# Designing a minibinder against a MerR-type helix-turn-helix domain

How can a small helical protein grip a surface where arginines and a lysine surround exposed aromatic rings? Charged groups need partners or water, while rings favor nonpolar cover. This is the problem posed by the HTH merR-type domain-containing protein of Kibdelosporangium phytohabitans. All structures and binding effects described here are computed, not measured.

Target sequence: MIDSQFTYTVSEVAEQSGVAASAIRFYEKHGIITGTRTSGNQRRFTEDAACRVKVARVAQRIGYKVAEIADLLDGLPNNPKTEDWQRLHDDLIKEAEKRIAEINAQLAALKTGDKLCELPGSPTLS

Starting binder, 65 residues: PSRIARILDAIADVLFIAIMRLEDEVARSSSANSARLRAELRYLERLLDRVYDELDRYEEEEEEQ

Structure prediction before any mutation:
């Protein structure tokens, strides 16, 4: 069972997730991870923060907006298990495949001769 | 939220996007080109840190009022 204690520093989360410390500030600001401040005004994060950052980076590269990623991660239970992360991972794969199919459809339309500059009908063309 | 804080906030978001794109360039680069790109990446990351530090100062000032 993973405790939701706020013990990890910005540097530790950054190292664990493979991003710069400034990225941790970005993700906290946008609600991807949650931090608390110590009496010395230092930020501390939960144990699952690095996983949240890793998911967020993949989702951004797939084309999710930051607000969408925050909503996606808010759907996780308080103490996510391996099954919860695996389900999220599978959902990201499905969305990526959907976006690839959409791009392929546009490419096919280009190849079959649809004209990019074709104007919509004017009032005189009815 | 002050006008300056909103501007800094927008700058931070733009810098983050630029950093992510530069990370992609680093991943695609040859070993020779990688060092130059990584230096640029570190520069942008430090700049973003400074923007966030400035934003923290604005939040601190609002709490004092």
């Amino acid at each position: 069972m993973i405790d939701s204690q706020f013990t990890y520093t910005v540097s530790e989360v950054a190292e664990q997730s493979g991003v710069a410390a400034s990225a941790i500030r970005f993700y906290e600001k946008h609600g991807i991870i949650t931090g608390t401040r110590t009496s010395g005004n230092q930020r501390r994060f939960t144990e699952d923060a690095a996983c949240r950052v890793k998911v967020a980076r993949v989702a951004q590269r797939i084309g999710y907006k930051v607000a969408e990623i925050a909503d996606l991660l808010d759907g996780l239970p308080n103490n996510p298990k391996t099954e919860d992360w695996q389900r999220l991972h599978d959902d990201l794969i499905k969305e990526a495949e959907k976006r690839i199919a959409e791009i392929n459809a546009q490419l096919a339309a280009l190849k079959t001769g649809d004209k990019l500059c074709e104007l919509p009908g004017s009032p005189t063309l009815s | 939220p002050s006008r300056i804080a909103r501007i800094l906030d927008a700058i931070a978001d733009v810098l983050f996007i630029a950093i992510m794109r530069l990370e992609d360039e680093v991943a695609r680069s040859s070993s020779a080109n990688s060092a130059r790109l990584r230096a640029e990446l570190r520069y942008l990351e430090r700049l973003l840190d400074r923007v966030y530090d400035e934003l923290d100062r604005y939040e601190e000032e609002e709490e004092e009022q």

The binder presents two helices. Each trial edits the template, meaning the best design so far, and is judged against it.

## Contacts along both helices

What follows from D13H+M20T+L48T, when the binder's D13 bonds with target K29 and H30, M20 lies against target Q60 and R61, and L48 meets target S22? Predicted affinity decreases. No reliable bound structure emerges, so the cost cannot be traced to any one edit.

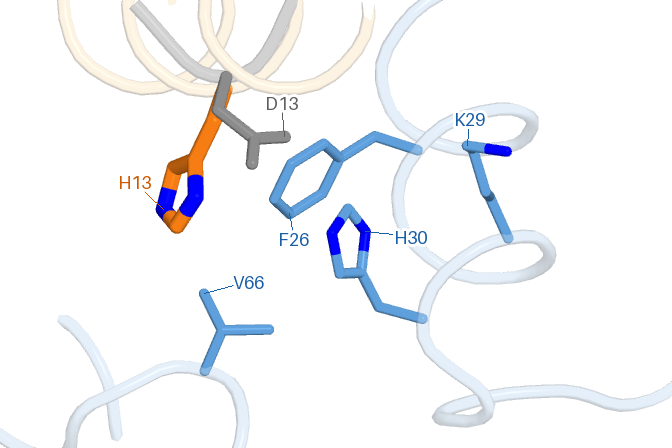
D13H is shown near target F26, K29, H30 and V66, with the old side chain gray, the new one orange and target residues blue. Throughout, dashed lines are the polar contacts of just the one model drawn; only those that persist from model to model count as bonds in the text.

The binder's E23 pairs with target R57, and E45 rests on target A20; how does E23L+E45D fare? It is predicted to be neutral, and the template stays. L23 touches target V19, while D45 keeps A20 and hydrogen-bonds to target S22. The binder's D24 picks up R57, perhaps offsetting the lost salt bridge.

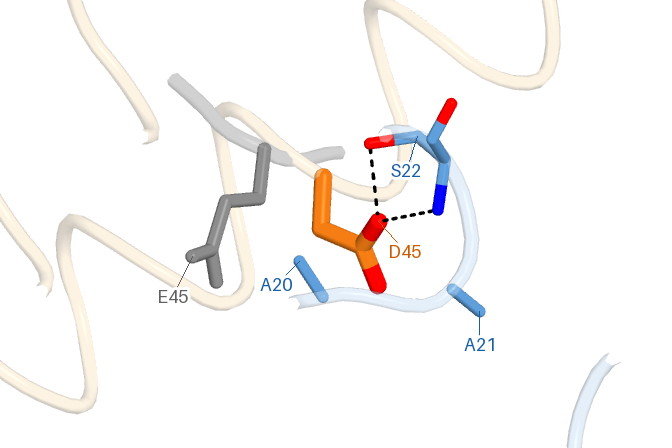
E45D is shown with target A20, A21 and S22.

What about E45R+D49E+Y52F, where the binder's E45 touches target A20, D49 grazes target A21, S22 and R25, and Y52 covers target R25 and F26? Predicted affinity is about the same. R45 retains A20, E49 meets S22, and F52 adds target K29 while keeping a backbone hydrogen bond to R25. The tyrosine hydroxyl appears dispensable.

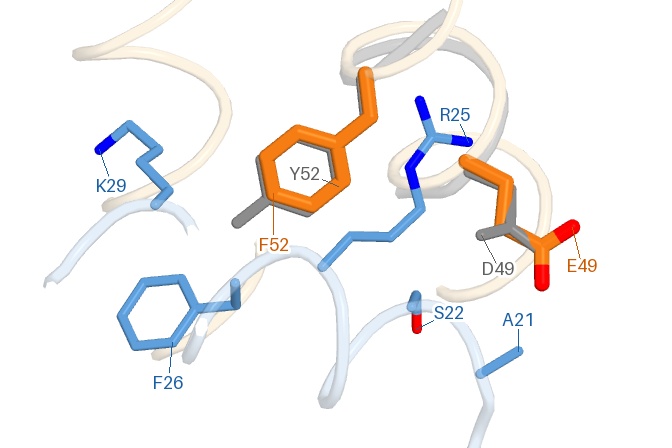
Y52F and D49E are shown with target A21, S22, R25, F26 and K29.

How does E23Q+L48N+Y52E compare, altering the binder's contacts with target R57, with S22, and with R25 and F26, respectively? Predicted affinity is far lower. The model finds no convincing placement; losing a charge pair and two largely nonpolar side chains together may be too much.

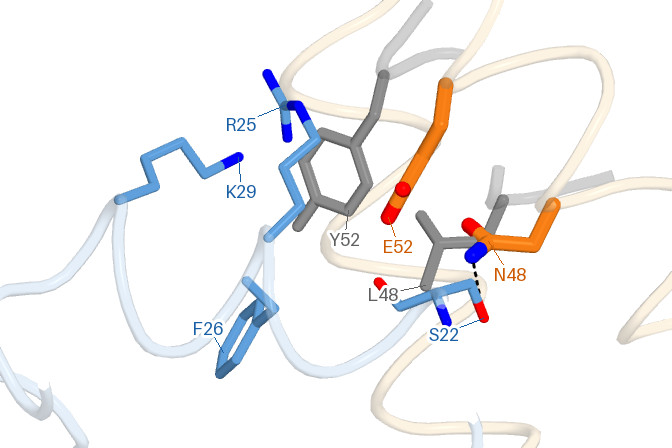
Y52E and L48N are shown with target S22, R25, F26 and K29.

The binder's L48 sits against target S22, and D49 skims target A21, S22 and R25; what does L48F+D49E do? The pair is predicted to be deleterious, and its binding position is uncertain. Since E49 was tolerated earlier, suspicion falls on the bulky ring at 48, though it is not tested alone.

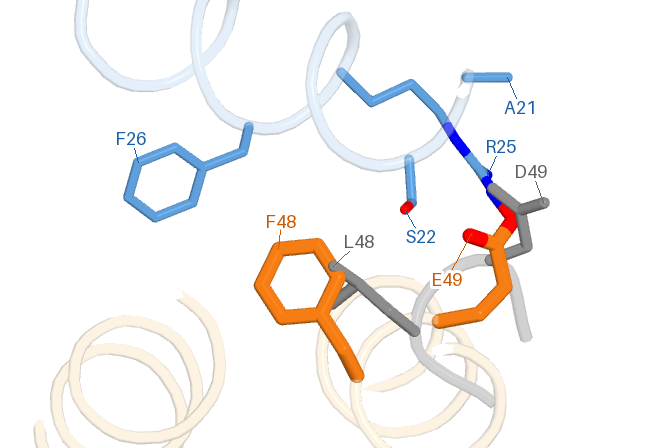
L48F and D49E are shown with target A21, S22, R25 and F26.

## The aromatic patch and neighboring arginines

What happens when D24W replaces the binder aspartate that pairs with target R61? Predicted affinity decreases. W24 lies against R61, but the ring's contact apparently does not repay the lost charge pairing.

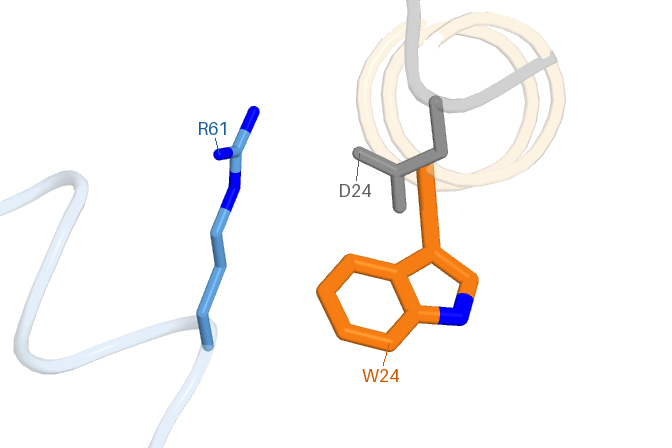
D24W is shown with target R61.

The binder's F16 nestles among target A23, F26 and Y27, D24 pairs with target R61, and L48 touches target S22; how does F16M+D24S+L48V fare? Predicted affinity is lower. M16 trades Y27 for S22, S24 has no lasting partner, and V48 scarcely reaches S22. The binder's M20 gains F26 and Y27, but thinner contacts at the edited positions probably outweigh that.

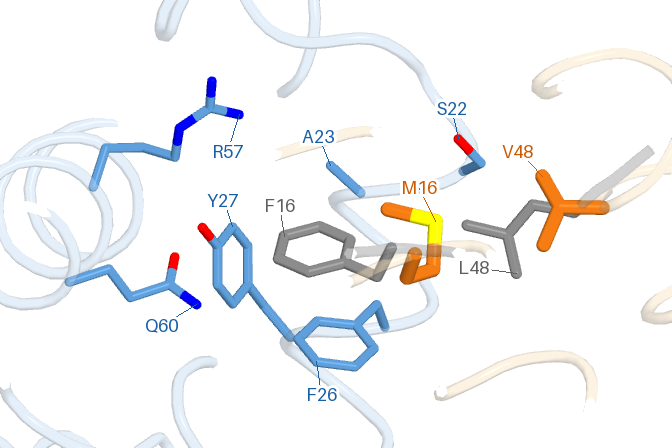
F16M and L48V are shown with target S22, A23, F26, Y27, R57 and Q60.

What does Y52V do, given that the binder's tyrosine covers target R25 and F26? This edit is predicted to be deleterious. No dependable complex is modelled. Valine, short and branched close to the backbone, may lack the reach needed here and also suits helices poorly.

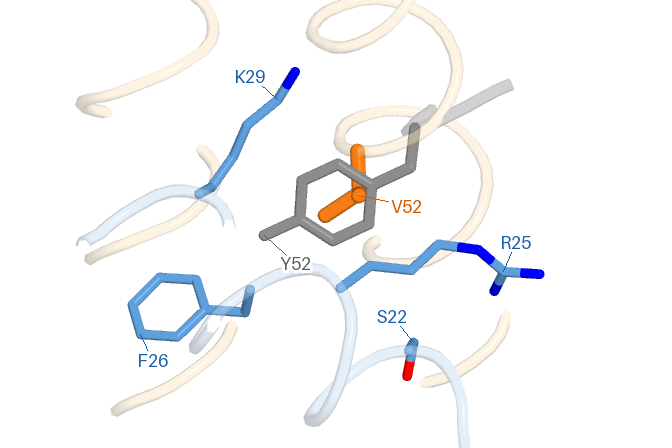
Y52V is shown with target S22, R25, F26 and K29.

The binder's A12 has no stable partner, while F16 contacts target A23, F26 and Y27; what comes of A12F+F16Y? Predicted affinity decreases sharply, with no trustworthy docking. A new ring could crowd the patch, or the added hydroxyl could be buried without a partner.

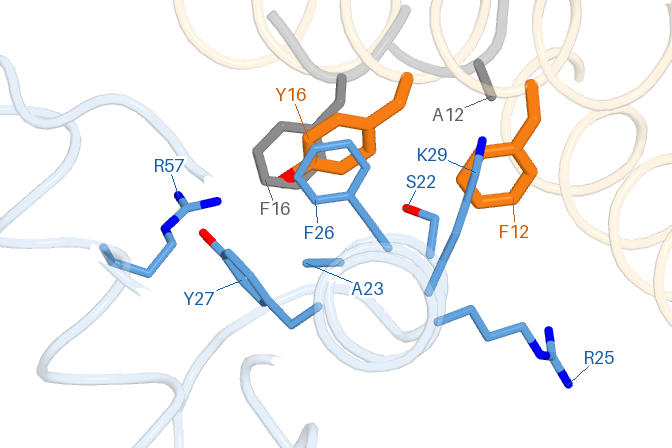
F16Y and A12F are shown with target S22, A23, R25, F26, Y27, K29 and R57.

How does D49M fare, replacing a binder aspartate that only brushes target A21, S22 and R25? It is predicted to be beneficial, and it enters the template. M49 settles against those same residues. Its long, flexible, nonpolar chain probably covers surface that aspartate leaves open, including the hydrocarbon stem of R25.

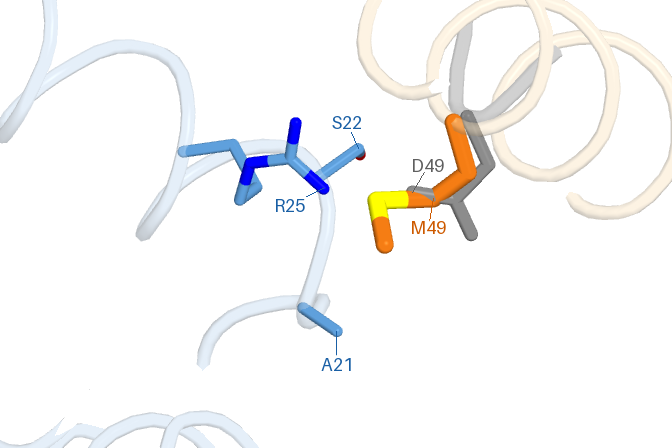
D49M is shown with target A21, S22 and R25.

What follows when D24E lengthens the binder's partner for target R61? Predicted affinity is essentially unchanged, so D24 stays. E24 keeps the salt bridge, suggesting that charge matters more than exact length.

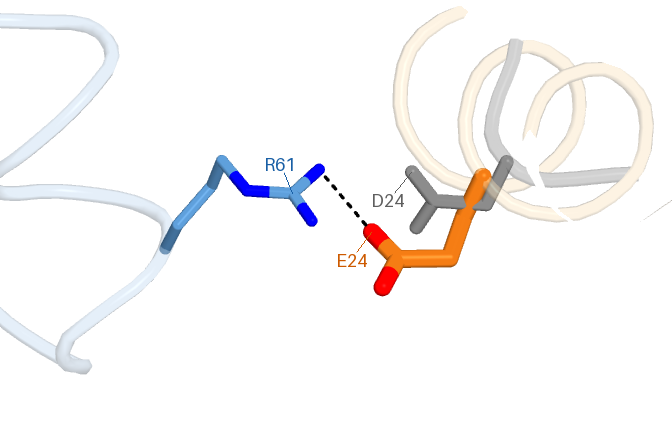
D24E is shown with target R61.

The binder's M20 lies on target Q60 and R61, and D53 pairs with target R25; how does M20E+D53P compare? It is predicted to be strongly deleterious. No credible bound arrangement appears. Proline may disrupt the second helix, and glutamate puts charge into a packing position, but their effects cannot be separated.

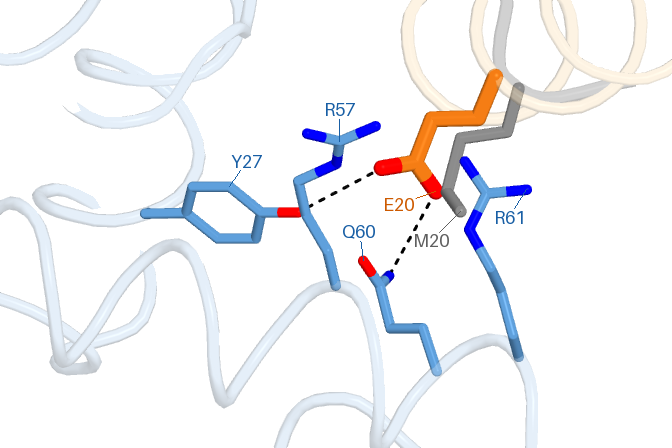
M20E is shown with target Y27, R57, Q60 and R61.

What does M20F do at that same binder position beside target Q60 and R61? The edit is predicted to be neutral and is not kept. F20 retains both neighbors and reaches target R57, so the ring seems to fit, though the extra contact brings no clear gain.

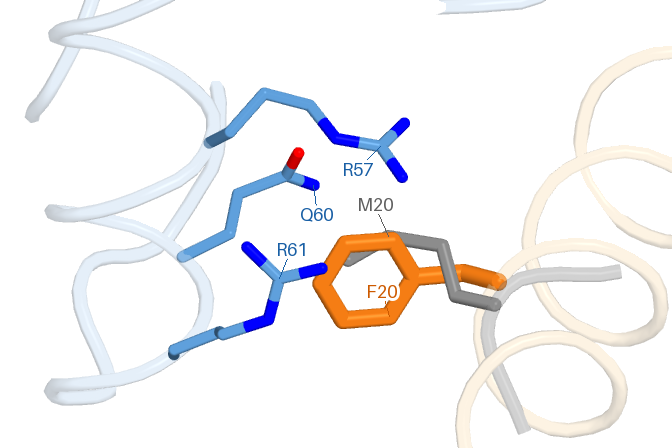
M20F is shown with target R57, Q60 and R61.

## The rim and center of the interface

The binder's D9 pairs with target K29, E23 with target R57 and R61, and L48 touches target S22; what results from D9P+E23R+L48R? Predicted affinity is much lower, and the binding position is unresolved. The added arginines may be repelled by this positive surface, while proline may distort the first helix.

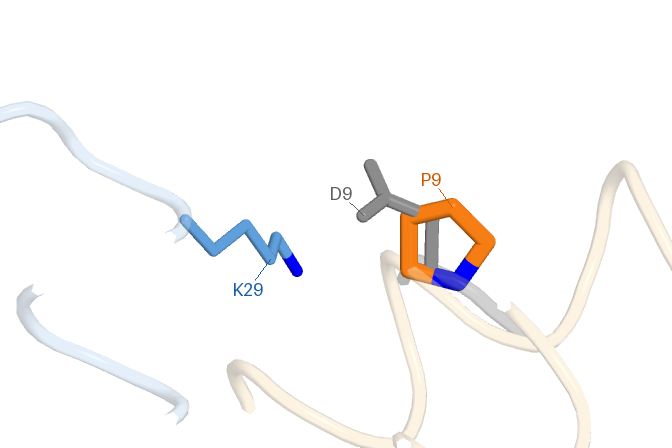
D9P is shown with target K29, with the variant laid onto the earlier design's pose.

How does A12G+D53Q+E60K fare, when the binder's A12 grazes target K29, D53 pairs with target R25, and E60 hydrogen-bonds to target N41? Predicted affinity holds about level, and the template stays. None of the new residues keeps a steady contact, while the binder's D9 and Y52 now lean on K29. The lost polar bonds may contribute little net benefit.

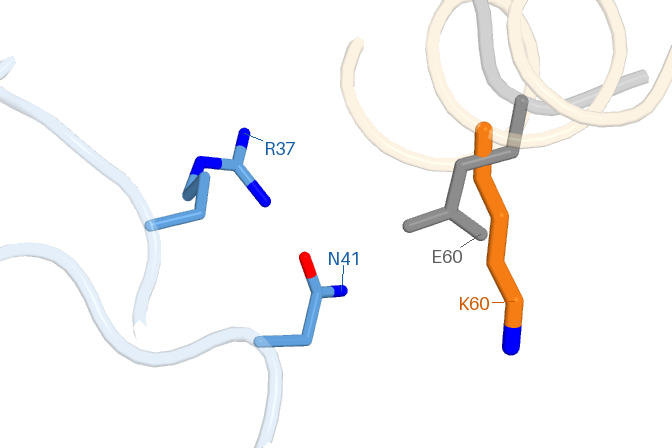
E60K is shown with target R37 and N41.

What about D9S+M20F+E45Q, where the binder's D9 pairs with target K29, M20 meets target Q60 and R61, and E45 touches target A20? Predicted affinity increases, and all three edits are carried forward. S9 only skims K29, F20 adds target R57, Q45 retains A20, and the binder's Y52 gains K29. Because M20F alone was neutral, the gain probably involves the other edits or their combination; the contacts do not settle why.

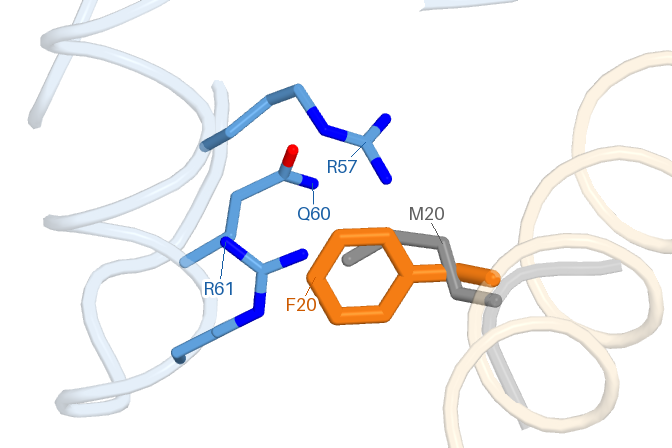
M20F is shown with target R57, Q60 and R61.

The binder's M49 now covers target A21 and R25, and D53 pairs with R25; what does M49A+D53L do? Predicted affinity falls steeply. A49 hardly reaches target S22, L53 finds no stable partner, and the binder's Y52 loses its hydrogen bond to R25. Given the earlier results for D49M and D53Q, losing methionine is a likely contributor, though it is not isolated.

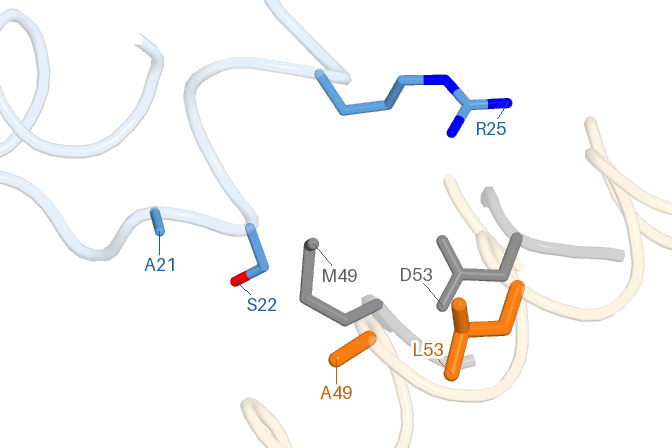
M49A and D53L are shown with target A21, S22 and R25.

How does D13M+Y52L compare, when the binder's D13 bonds with target K29 and H30, and Y52 lies across target R25, F26 and K29? Predicted affinity is higher, and both edits join the template. M13 contacts target F26 and V66, while L52 keeps R25 and F26. The binder's A12 gains F26, and F16 extends to target Q60 and V66. Fuller nonpolar cover around F26 plausibly explains the gain, which belongs to the pair.

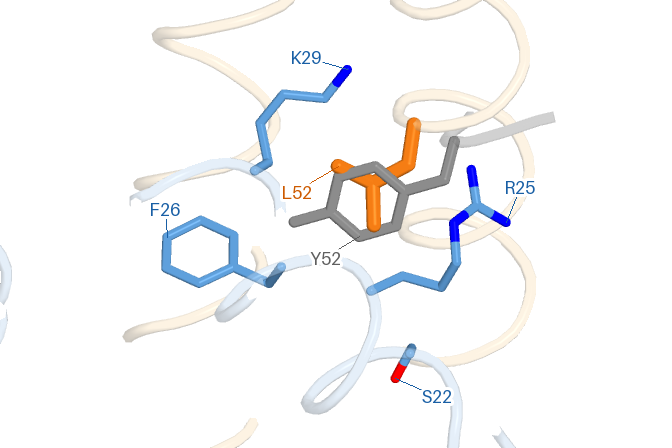
Y52L is shown with target S22, R25, F26 and K29.

The binder's F16 now touches target A23, F26, Y27, Q60 and V66; what follows from F16M alone? It is predicted to be deleterious, so F16 stays. M16 keeps A23, F26 and Y27 but loses Q60 and V66. A broad, rigid ring probably fills this space better than a flexible chain.

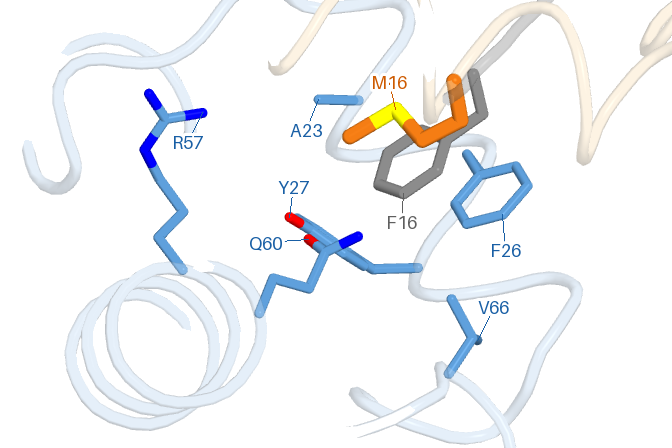
F16M is shown with target A23, F26, Y27, R57, Q60 and V66.

## What this target wants from a binder

The best design carries D9S+D13M+M20F+E45Q+D49M+Y52L. Its predicted affinity is far higher than the starting binder's, and its interface is modelled with confidence.

Final binder: PSRIARILSAIAMVLFIAIFRLEDEVARSSSANSARLRAELRYLQRLLMRVLDELDRYEEEEEEQ

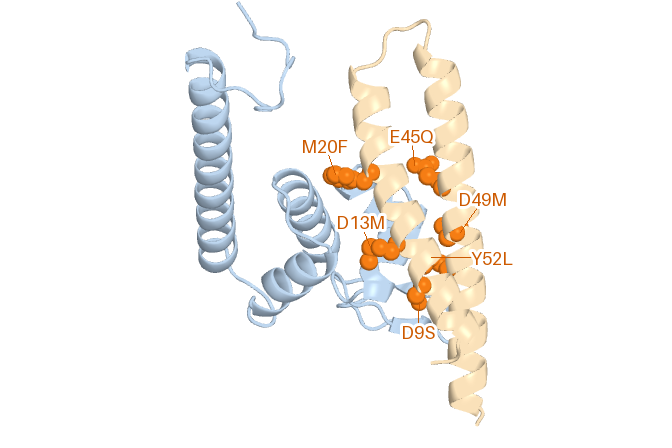
The final complex is shown with the target pale blue, the binder pale orange, and side chains that differ from the start as orange spheres.

The predictions favor a nonpolar center around target F26, with phenylalanine at binder position 16, supported by A12, M13 and L52. Position 52 accepts a ring, or leucine when paired with M13. Position 49 favors methionine against target A21, S22 and R25, and position 20 takes methionine or phenylalanine beside target Q60 and R61. Every variant that replaces the binder's L48 fares worse, although each carries other edits.

Around this center, the modelled binder offers acidic side chains: E23 to target R57, D53 and D56 to target R25, and D56 and E59 to target K29. Several rim salt bridges appear expendable, but position 24 prefers an acid to tryptophan, even though its salt bridge is absent from the final model.

The predictions argue against methionine at binder position 16 and valine at 52. With less certainty, because the edits came in groups, they also disfavor shrinking M49, adding rings at 12 or 48, placing arginines at 23 and 48, and putting proline in either helix.